Mutating a minibinder against dTor_3x33L

An arginine stands at one end of the binding site on the synthetic protein dTor_3x33L, beside a mostly helical surface of leucines, prolines, phenylalanines and small polar residues. The binder has 65 residues and meets this surface with two helices and their loops.

Target sequence: GSSMGKSPTEVLLELIAEASGTTREEVKEKFLKELRKGKSPTEVLLELIAEASGTTKEEVKEKFLKELSFGKSPTEVLLELIAEASGTTKEEVKKKFWKELSL

Starting binder: NDDRPETPREEEQYMRAADIYLAVFNRRQAKLKAAGDLSRESIEGAIDEAESVFEGLSEKIKAAN

Structure prediction before any mutation:
């Protein structure tokens, strides 16, 4: 949308911030800093998700790749991982994600 | 350049680049699924392609700022 619409990446970062109990601004700042270092967006998102869930990046990455091998999209798998980290359902996280995009 | 805090314009550029990366990655994965080629190697290839696109965008952002 216009100035009120949010990008997919912005919404993912907001959901991660909610899961980790930190602010959206802190999560976004870390994300942008890591991107400037040359890490890919997915690599950084998985790192942030691992921190939120208290697991390792390696474990989260392996699950991500496994779910992709089942035919899920990268965005869908990221949302599922966020739901696990936050203790909410995949359906609730997906609904919020699409609602924020459709403004 | 590289060591300073991001400006609002630079932040917007990186967020857009990240969205482009995700769209490319999602599209490549959908093509692999349609082809029935969901091996680890093919998925990692799709990742490499999306990362190459992002690296190109990142270089343009750094050059512009």
């Amino acid at each position: 949308g216009s100035s009120m619409g949010k990008s997919p990446t912005e919404v993912l970062l907001e959901l991660i911030a909610e899961a980790s109990g930190t602010t959206r601004e802190e999560v976004k700042e870390k994300f942008l800093k890591e991107l400037r270092k040359g890490k890919s967006p997915t690599e950084v998102l998985l790192e942030l998700i691992a921190e939120a869930s208290g697991t390792t990046k390696e474990e989260v990455k392996e699950k991500f790749l496994k779910e992709l091998s089942f035919g899920k999209s990268p965005t869908e798998v990221l949302l599922e991982l966020i739901a696990e980290a936050s203790g909410t359902t995949k359906e609730e996280v997906k609904k919020k994600f699409w609602k924020e995009l459709s403004l | 350049n590289d060591d300073r805090p991001e400006t609002p314009r630079e932040e917007e550029q990186y967020m857009r680049a990240a969205d482009i990366y995700l769209a490319v990655f999602n599209r490549r994965q959908a093509k692999l699924k349609a082809a029935g080629d969901l091996s680890r190697e093919s998925i990692e290839g799709a990742i490499d392609e999306a990362e190459s696109v992002f690296e190109g965008l990142s270089e343009k952002i750094k050059a512009a700022n």

Nothing here comes from an experiment: all structures and effects on binding are computed. Each design is made from the current lead, initially the starting binder, and compared with it. Mutations are always in the binder.

1. Q: Assume Glu10His, Asn26Arg and Gln29Ala are introduced. Is binding predicted to drop? A: Yes, it is, and the design is set aside. In the current lead, Glu10 forms a salt bridge with target Arg36, Asn26 hydrogen-bonds to target Thr75, and Gln29 bonds to the backbone of target Leu68 and Lys72. The mutant cannot be placed reliably on the target. Losing these first-helix polar contacts together is a plausible cause.

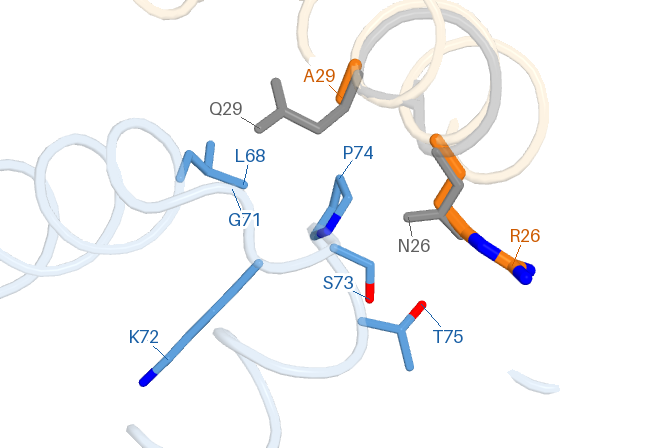
Gln29Ala and Asn26Arg near target Leu68, Lys72, Pro74 and Thr75, with old side chains gray, new ones orange and target residues blue. Here and below, any dashes link polar atoms that lie close in one sampled model; the description keeps to bonds found in a majority of the models.

2. Q: Does combining Asp19Ser and Asn26Phe raise, lower or preserve binding? A: It is predicted to lower it. Binder Asp19 hydrogen-bonds to target Ser7 and Thr9. Serine is shorter and uncharged, while phenylalanine cannot reproduce Asn26's bonds to target Thr75. Either change could be responsible, but with no dependable model of the complex, the new contacts are unknown.

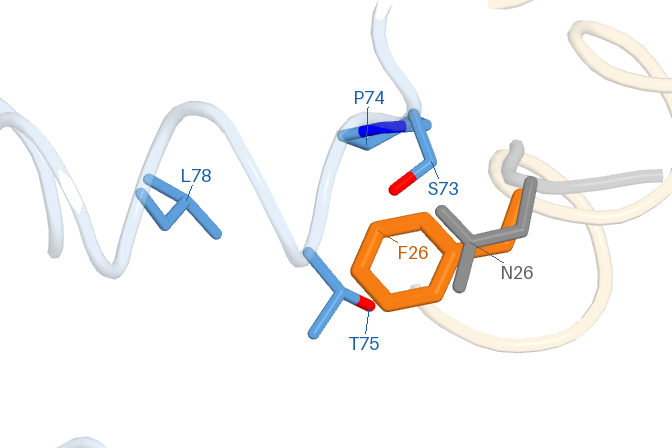
Asn26Phe beside target Ser73, Pro74, Thr75 and Leu78.

3. Q: Is the Leu38Phe, Arg40Glu variant worth synthesizing for tighter binding? A: No, it is predicted to bind worse. Leu38, in the loop between the binder's helices, rests against target Ser69 and Gly71, and Arg40 lies along target Leu65. The mutations add bulk and reverse a charge, but the mutant's position is too uncertain to show which matters.

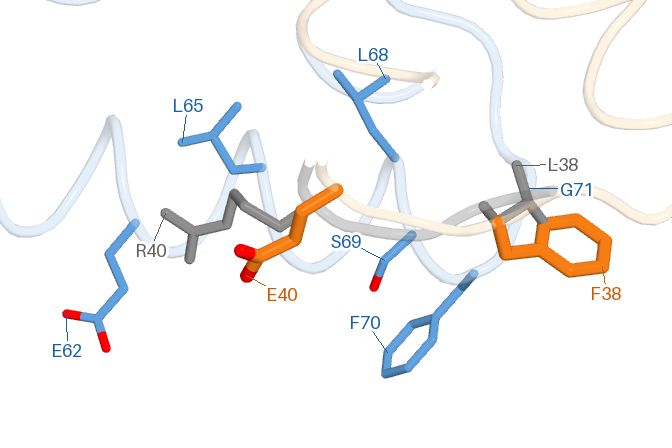
Leu38Phe and Arg40Glu near target Glu62, Leu65, Ser69 and Gly71.

4. Q: Suppose Glu6Met is introduced. Is binding predicted to drop? A: No, it is predicted to rise greatly, and this design becomes the current lead. Glu6, in the binder's N-terminal loop, lies against target Arg36 without forming a salt bridge. Methionine keeps that contact and also reaches target Leu32. A flexible nonpolar chain probably suits both the leucine and the arginine's hydrocarbon stem.

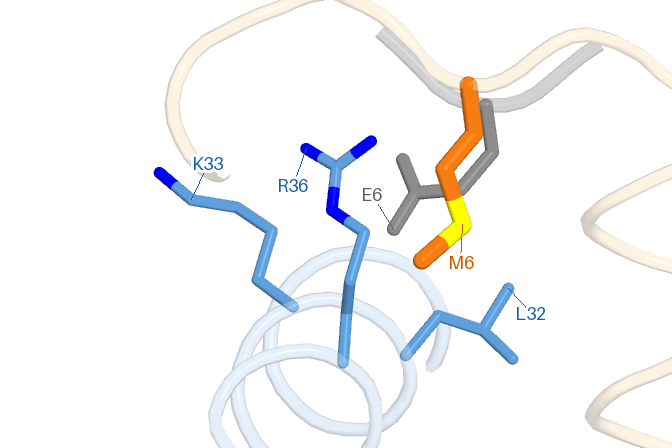
Glu6Met with target Leu32, Lys33 and Arg36.

5. Q: Do Lys33Leu and Glu44Leu together raise, lower or preserve binding? A: They raise predicted binding, and both are carried forward. On the second helix, Leu44 settles against target Leu65, which Glu44 only grazes, and binder Arg40 gives up its contact there. On the first, Leu33 has less contact with target Gly71 than the lysine does. Pairing leucine with leucine seems the likelier benefit, though neither mutation is tested alone.

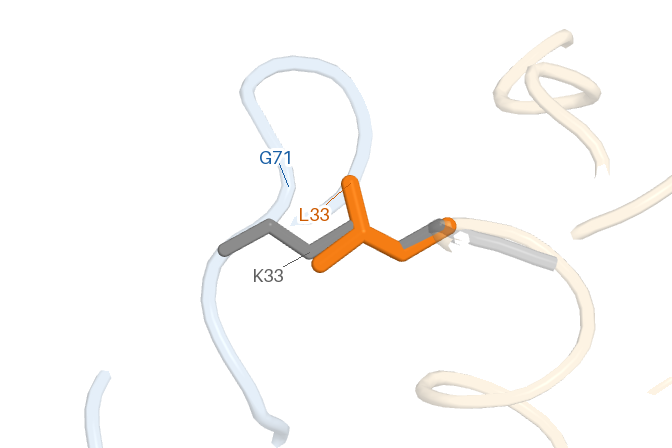
Lys33Leu next to target Gly71.

6. Q: Is Pro5Asp worth making if the goal is tighter binding? A: No, weaker binding is expected. Proline and aspartate alike only brush target Arg36, so the contacts do not explain the result. Proline's rigidity may help shape the binder's N-terminal loop.

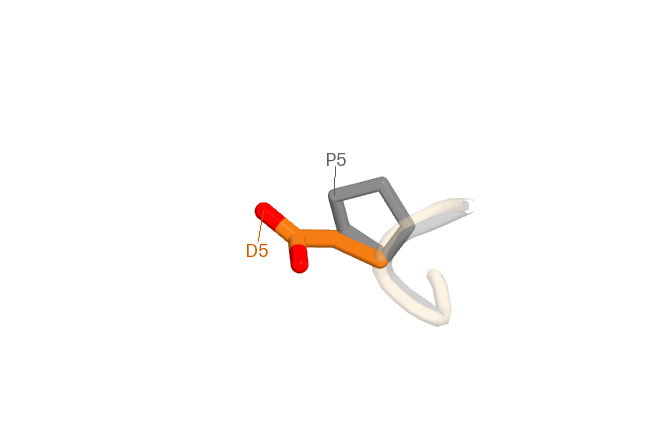
Pro5Asp, with no target residue close enough to be drawn.

7. Q: Assume Met6Leu, Ala18Leu and Asn26Met are introduced. Is binding predicted to drop? A: Yes, sharply. Leu6 keeps methionine's partners and adds a backbone hydrogen bond to target Glu29. Leu18 adds target Leu35 to alanine's neighbors, target Thr9, Phe31 and Pro41. However, Met26 cannot keep the hydrogen bonds to target Thr75, and binder Glu51 loses its bond to target Ser40. The added nonpolar contact apparently fails to make up for these losses.

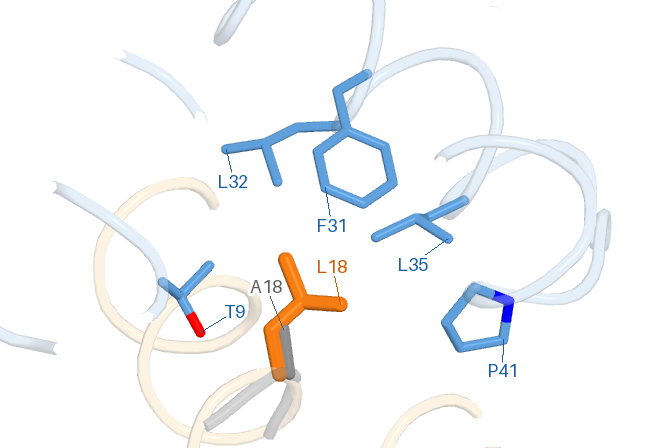
Ala18Leu among target Thr9, Phe31, Leu32, Leu35 and Pro41.

8. Q: Does Glu10Ser raise, lower or preserve binding? A: It lowers predicted binding by a large margin. Binder Glu10 pairs its negative charge with target Arg36, whereas the short, neutral serine makes no lasting contact. Binder Leu44 also slips off target Leu65. Because this is a lone mutation, it is good evidence that the salt bridge matters.

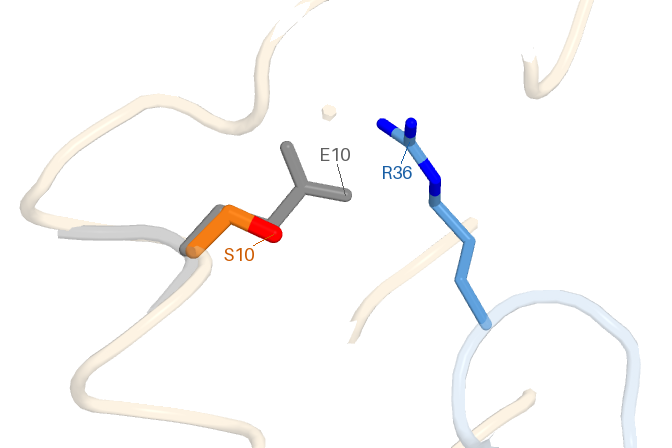
Glu10Ser opposite target Arg36.

9. Q: Is the Asp3Tyr, Phe25Glu variant worth synthesizing for tighter binding? A: No, it is predicted to bind far worse. Phe25, on the first helix, sits against target Phe64, Leu68 and Pro74. Glutamate keeps only the proline and gains a hydrogen bond to target Thr42. Tyr3 loses aspartate's faint contact with target Arg36, while binder Asp2 gains a salt bridge there. Replacing a ring with a charge in a hydrophobic patch is probably the main cost.

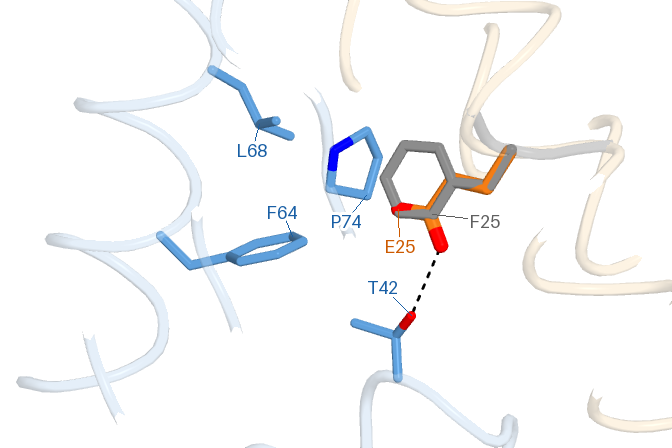
Phe25Glu with target Thr42, Phe64, Leu68 and Pro74.

10. Q: Suppose Met6Leu and Ala18Met are introduced. Is binding predicted to drop? A: Yes, it is. Leu6 adds contacts with target Glu29 and Lys33, Met18 reaches target Leu35, and binder Glu11 gains a salt bridge to target Lys28. Yet binder Tyr21 fits less closely against target Ser40 and Thr42, and binder Met15 leaves target Phe31. Bulk at position 18 may displace its neighbors, though both larger residues tried there come with Met6Leu, which could share the blame.

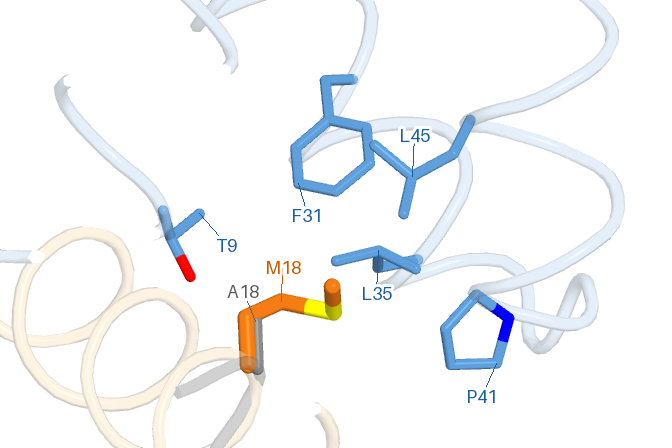
Ala18Met among target Thr9, Phe31, Leu35, Pro41 and Leu45.

11. Q: Does Asp2Glu raise, lower or preserve binding? A: It roughly preserves predicted binding, so the current lead stays. The longer side chain adds a salt bridge and closer contact with target Arg36, while the backbone hydrogen bond remains. A charge pair at an exposed chain end may be worth little, especially when binder Glu10 already serves the same arginine.

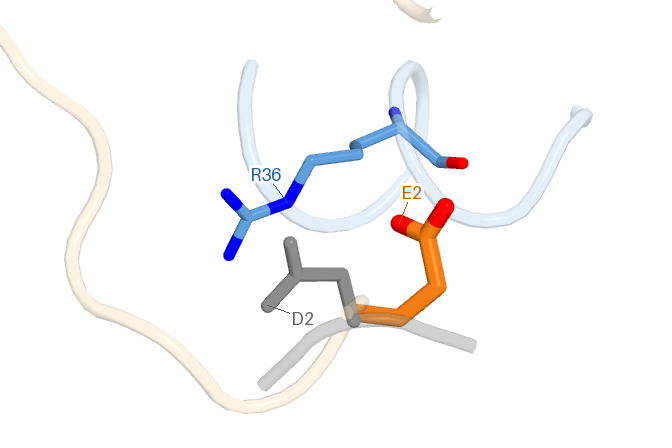
Asp2Glu beside target Arg36.

12. Q: Is the Asp2Glu, Glu11Gln, Phe54Glu variant worth making for tighter binding? A: Likely yes: it is predicted to bind better, and all three mutations are carried forward. Glu2 keeps its backbone bond to target Arg36 and touches target Lys37. Gln11 lies against target Leu32 as glutamate does, but without a charge. Glu54, on the second helix, keeps target Pro41 and loses phenylalanine's contact with target Leu35. The contacts offer no clear explanation. Asp2Glu alone changes little, which suggests a role for the other mutations or the combination.

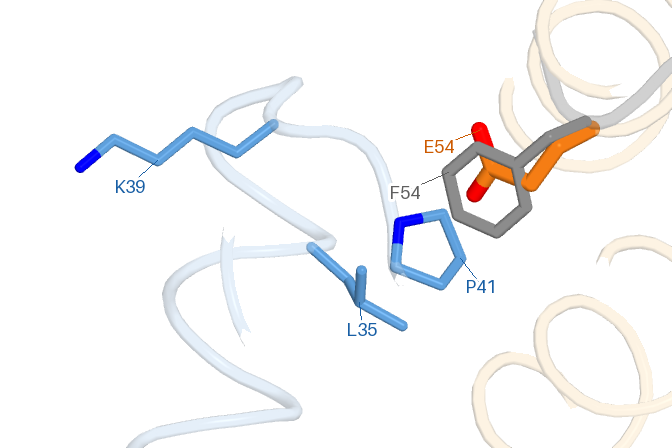
Phe54Glu near target Leu35, Lys39 and Pro41.

13. Q: Assume Tyr21Met and Asn26Thr are introduced. Is binding predicted to drop? A: Yes, steeply. Met21 still touches target Ser40 and Pro41 but lacks the hydroxyl with which tyrosine bonds to target Thr42. Thr26 stays against target Pro74 but loses the bonds to target Thr75. Although threonine is polar, it probably lacks the reach and geometry of asparagine's amide. The two losses cannot be weighed separately.

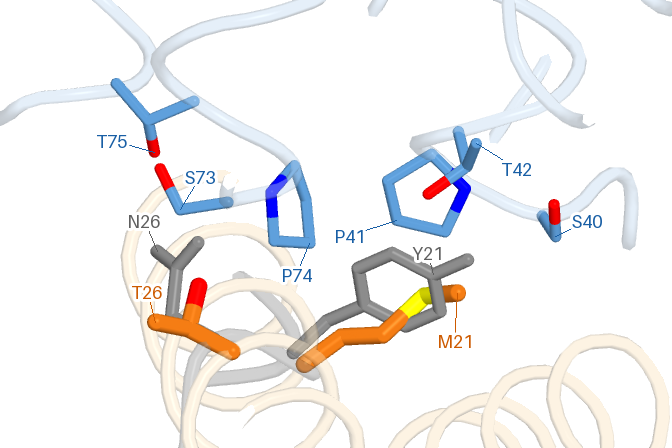
Tyr21Met and Asn26Thr with target Ser40, Pro41, Thr42, Pro74 and Thr75.

14. Q: Do Glu12Arg, Gln29His and Leu33Asp together raise, lower or preserve binding? A: They are predicted to lower it. Position 12 has no lasting target contact before or after, and position 33 only skims target Gly71. His29 retains glutamine's bonds to the target backbone and adds contact with Gly71, which binder Leu38 loses. Binder Ala18 also parts from target Pro41. These shifts hint at a poorer fit without singling out a cause.

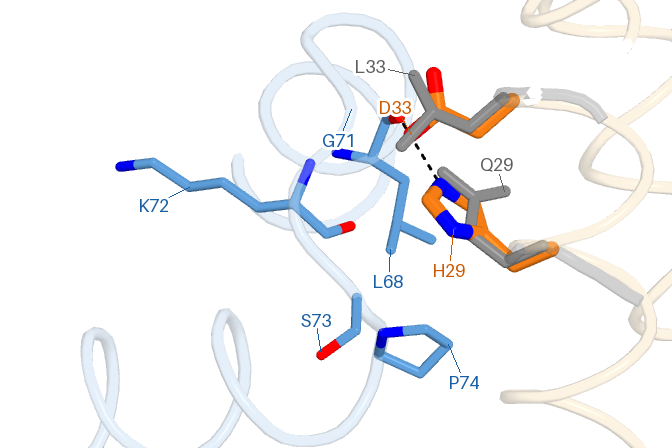
Gln29His and Leu33Asp near target Leu68, Gly71, Lys72 and Pro74.

15. Q: Is the Pro5Glu, Asp19Thr, Asn26Met variant worth synthesizing for tighter binding? A: No, far weaker binding is expected. It removes the loop proline, the carboxylate that bonds to target Ser7 and Thr9, and the amide that bonds to target Thr75. No trustworthy bound arrangement emerges, so blaming the removal of these hydrogen-bonding groups remains an inference.

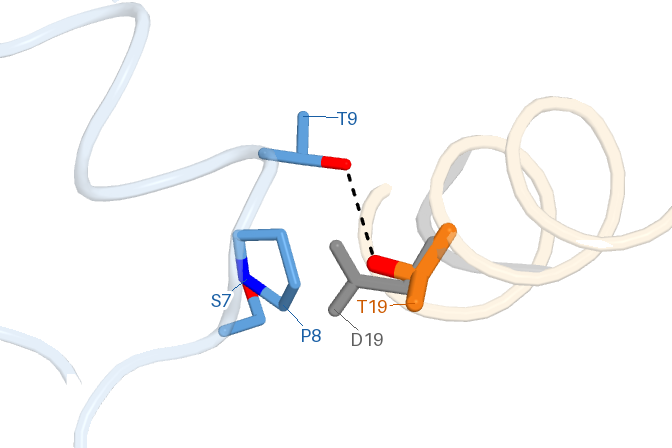
Asp19Thr beside target Ser7, Pro8 and Thr9.

16. Q: Suppose Gln29His is introduced alone. Is binding predicted to drop? A: Yes, it is. Histidine keeps the hydrogen bonds to the backbone of target Leu68 and Lys72, and the contact with target Pro74. Again it touches target Gly71 while binder Leu38 loses that contact. The ring may crowd a spot that the slimmer glutamine fits, and this could also account for some of the loss in design 14.

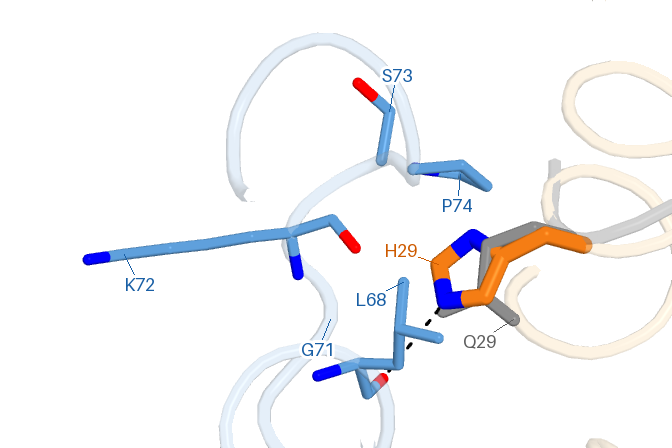
Gln29His with target Leu68, Gly71, Lys72 and Pro74.

The best overall is design 12, which carries Asp2Glu, Glu6Met, Glu11Gln, Lys33Leu, Glu44Leu and Phe54Glu. It is predicted to bind far better than the starting binder, and its interface is modelled with confidence.

Final binder: NEDRPMTPREQEQYMRAADIYLAVFNRRQAKLLAAGDLSRESILGAIDEAESVEEGLSEKIKAAN

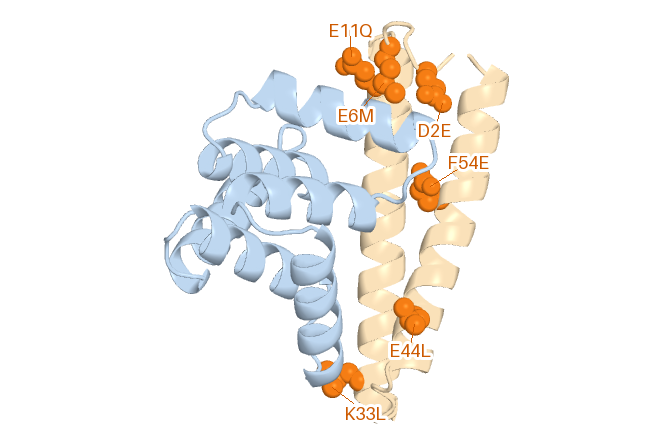
The whole final complex, with the target pale blue, the binder pale orange and side chains that differ from the start shown as orange spheres.

What does this target want from a binder? Around target Arg36, the predictions favor an acid at binder position 10, methionine at 6 reaching target Leu32, and proline at 5. Single mutations support each choice, and also favor glutamine over histidine at 29, facing the target backbone.

Mutations made in combination give less certain guidance. The predictions favor keeping Phe25 against target Phe64, Leu68 and Pro74, and placing leucine at 44 against target Leu65. They also favor retaining the binder's hydrogen-bonding side chains: Asp19 for target Ser7 and Thr9, Tyr21 for target Thr42, and Asn26 for target Thr75. Position 18 seems best left small.

The predictions argue against putting a charge into the hydrophobic patch, trading a well-placed polar group for bulk, and assuming that an extra contact or salt bridge means tighter binding.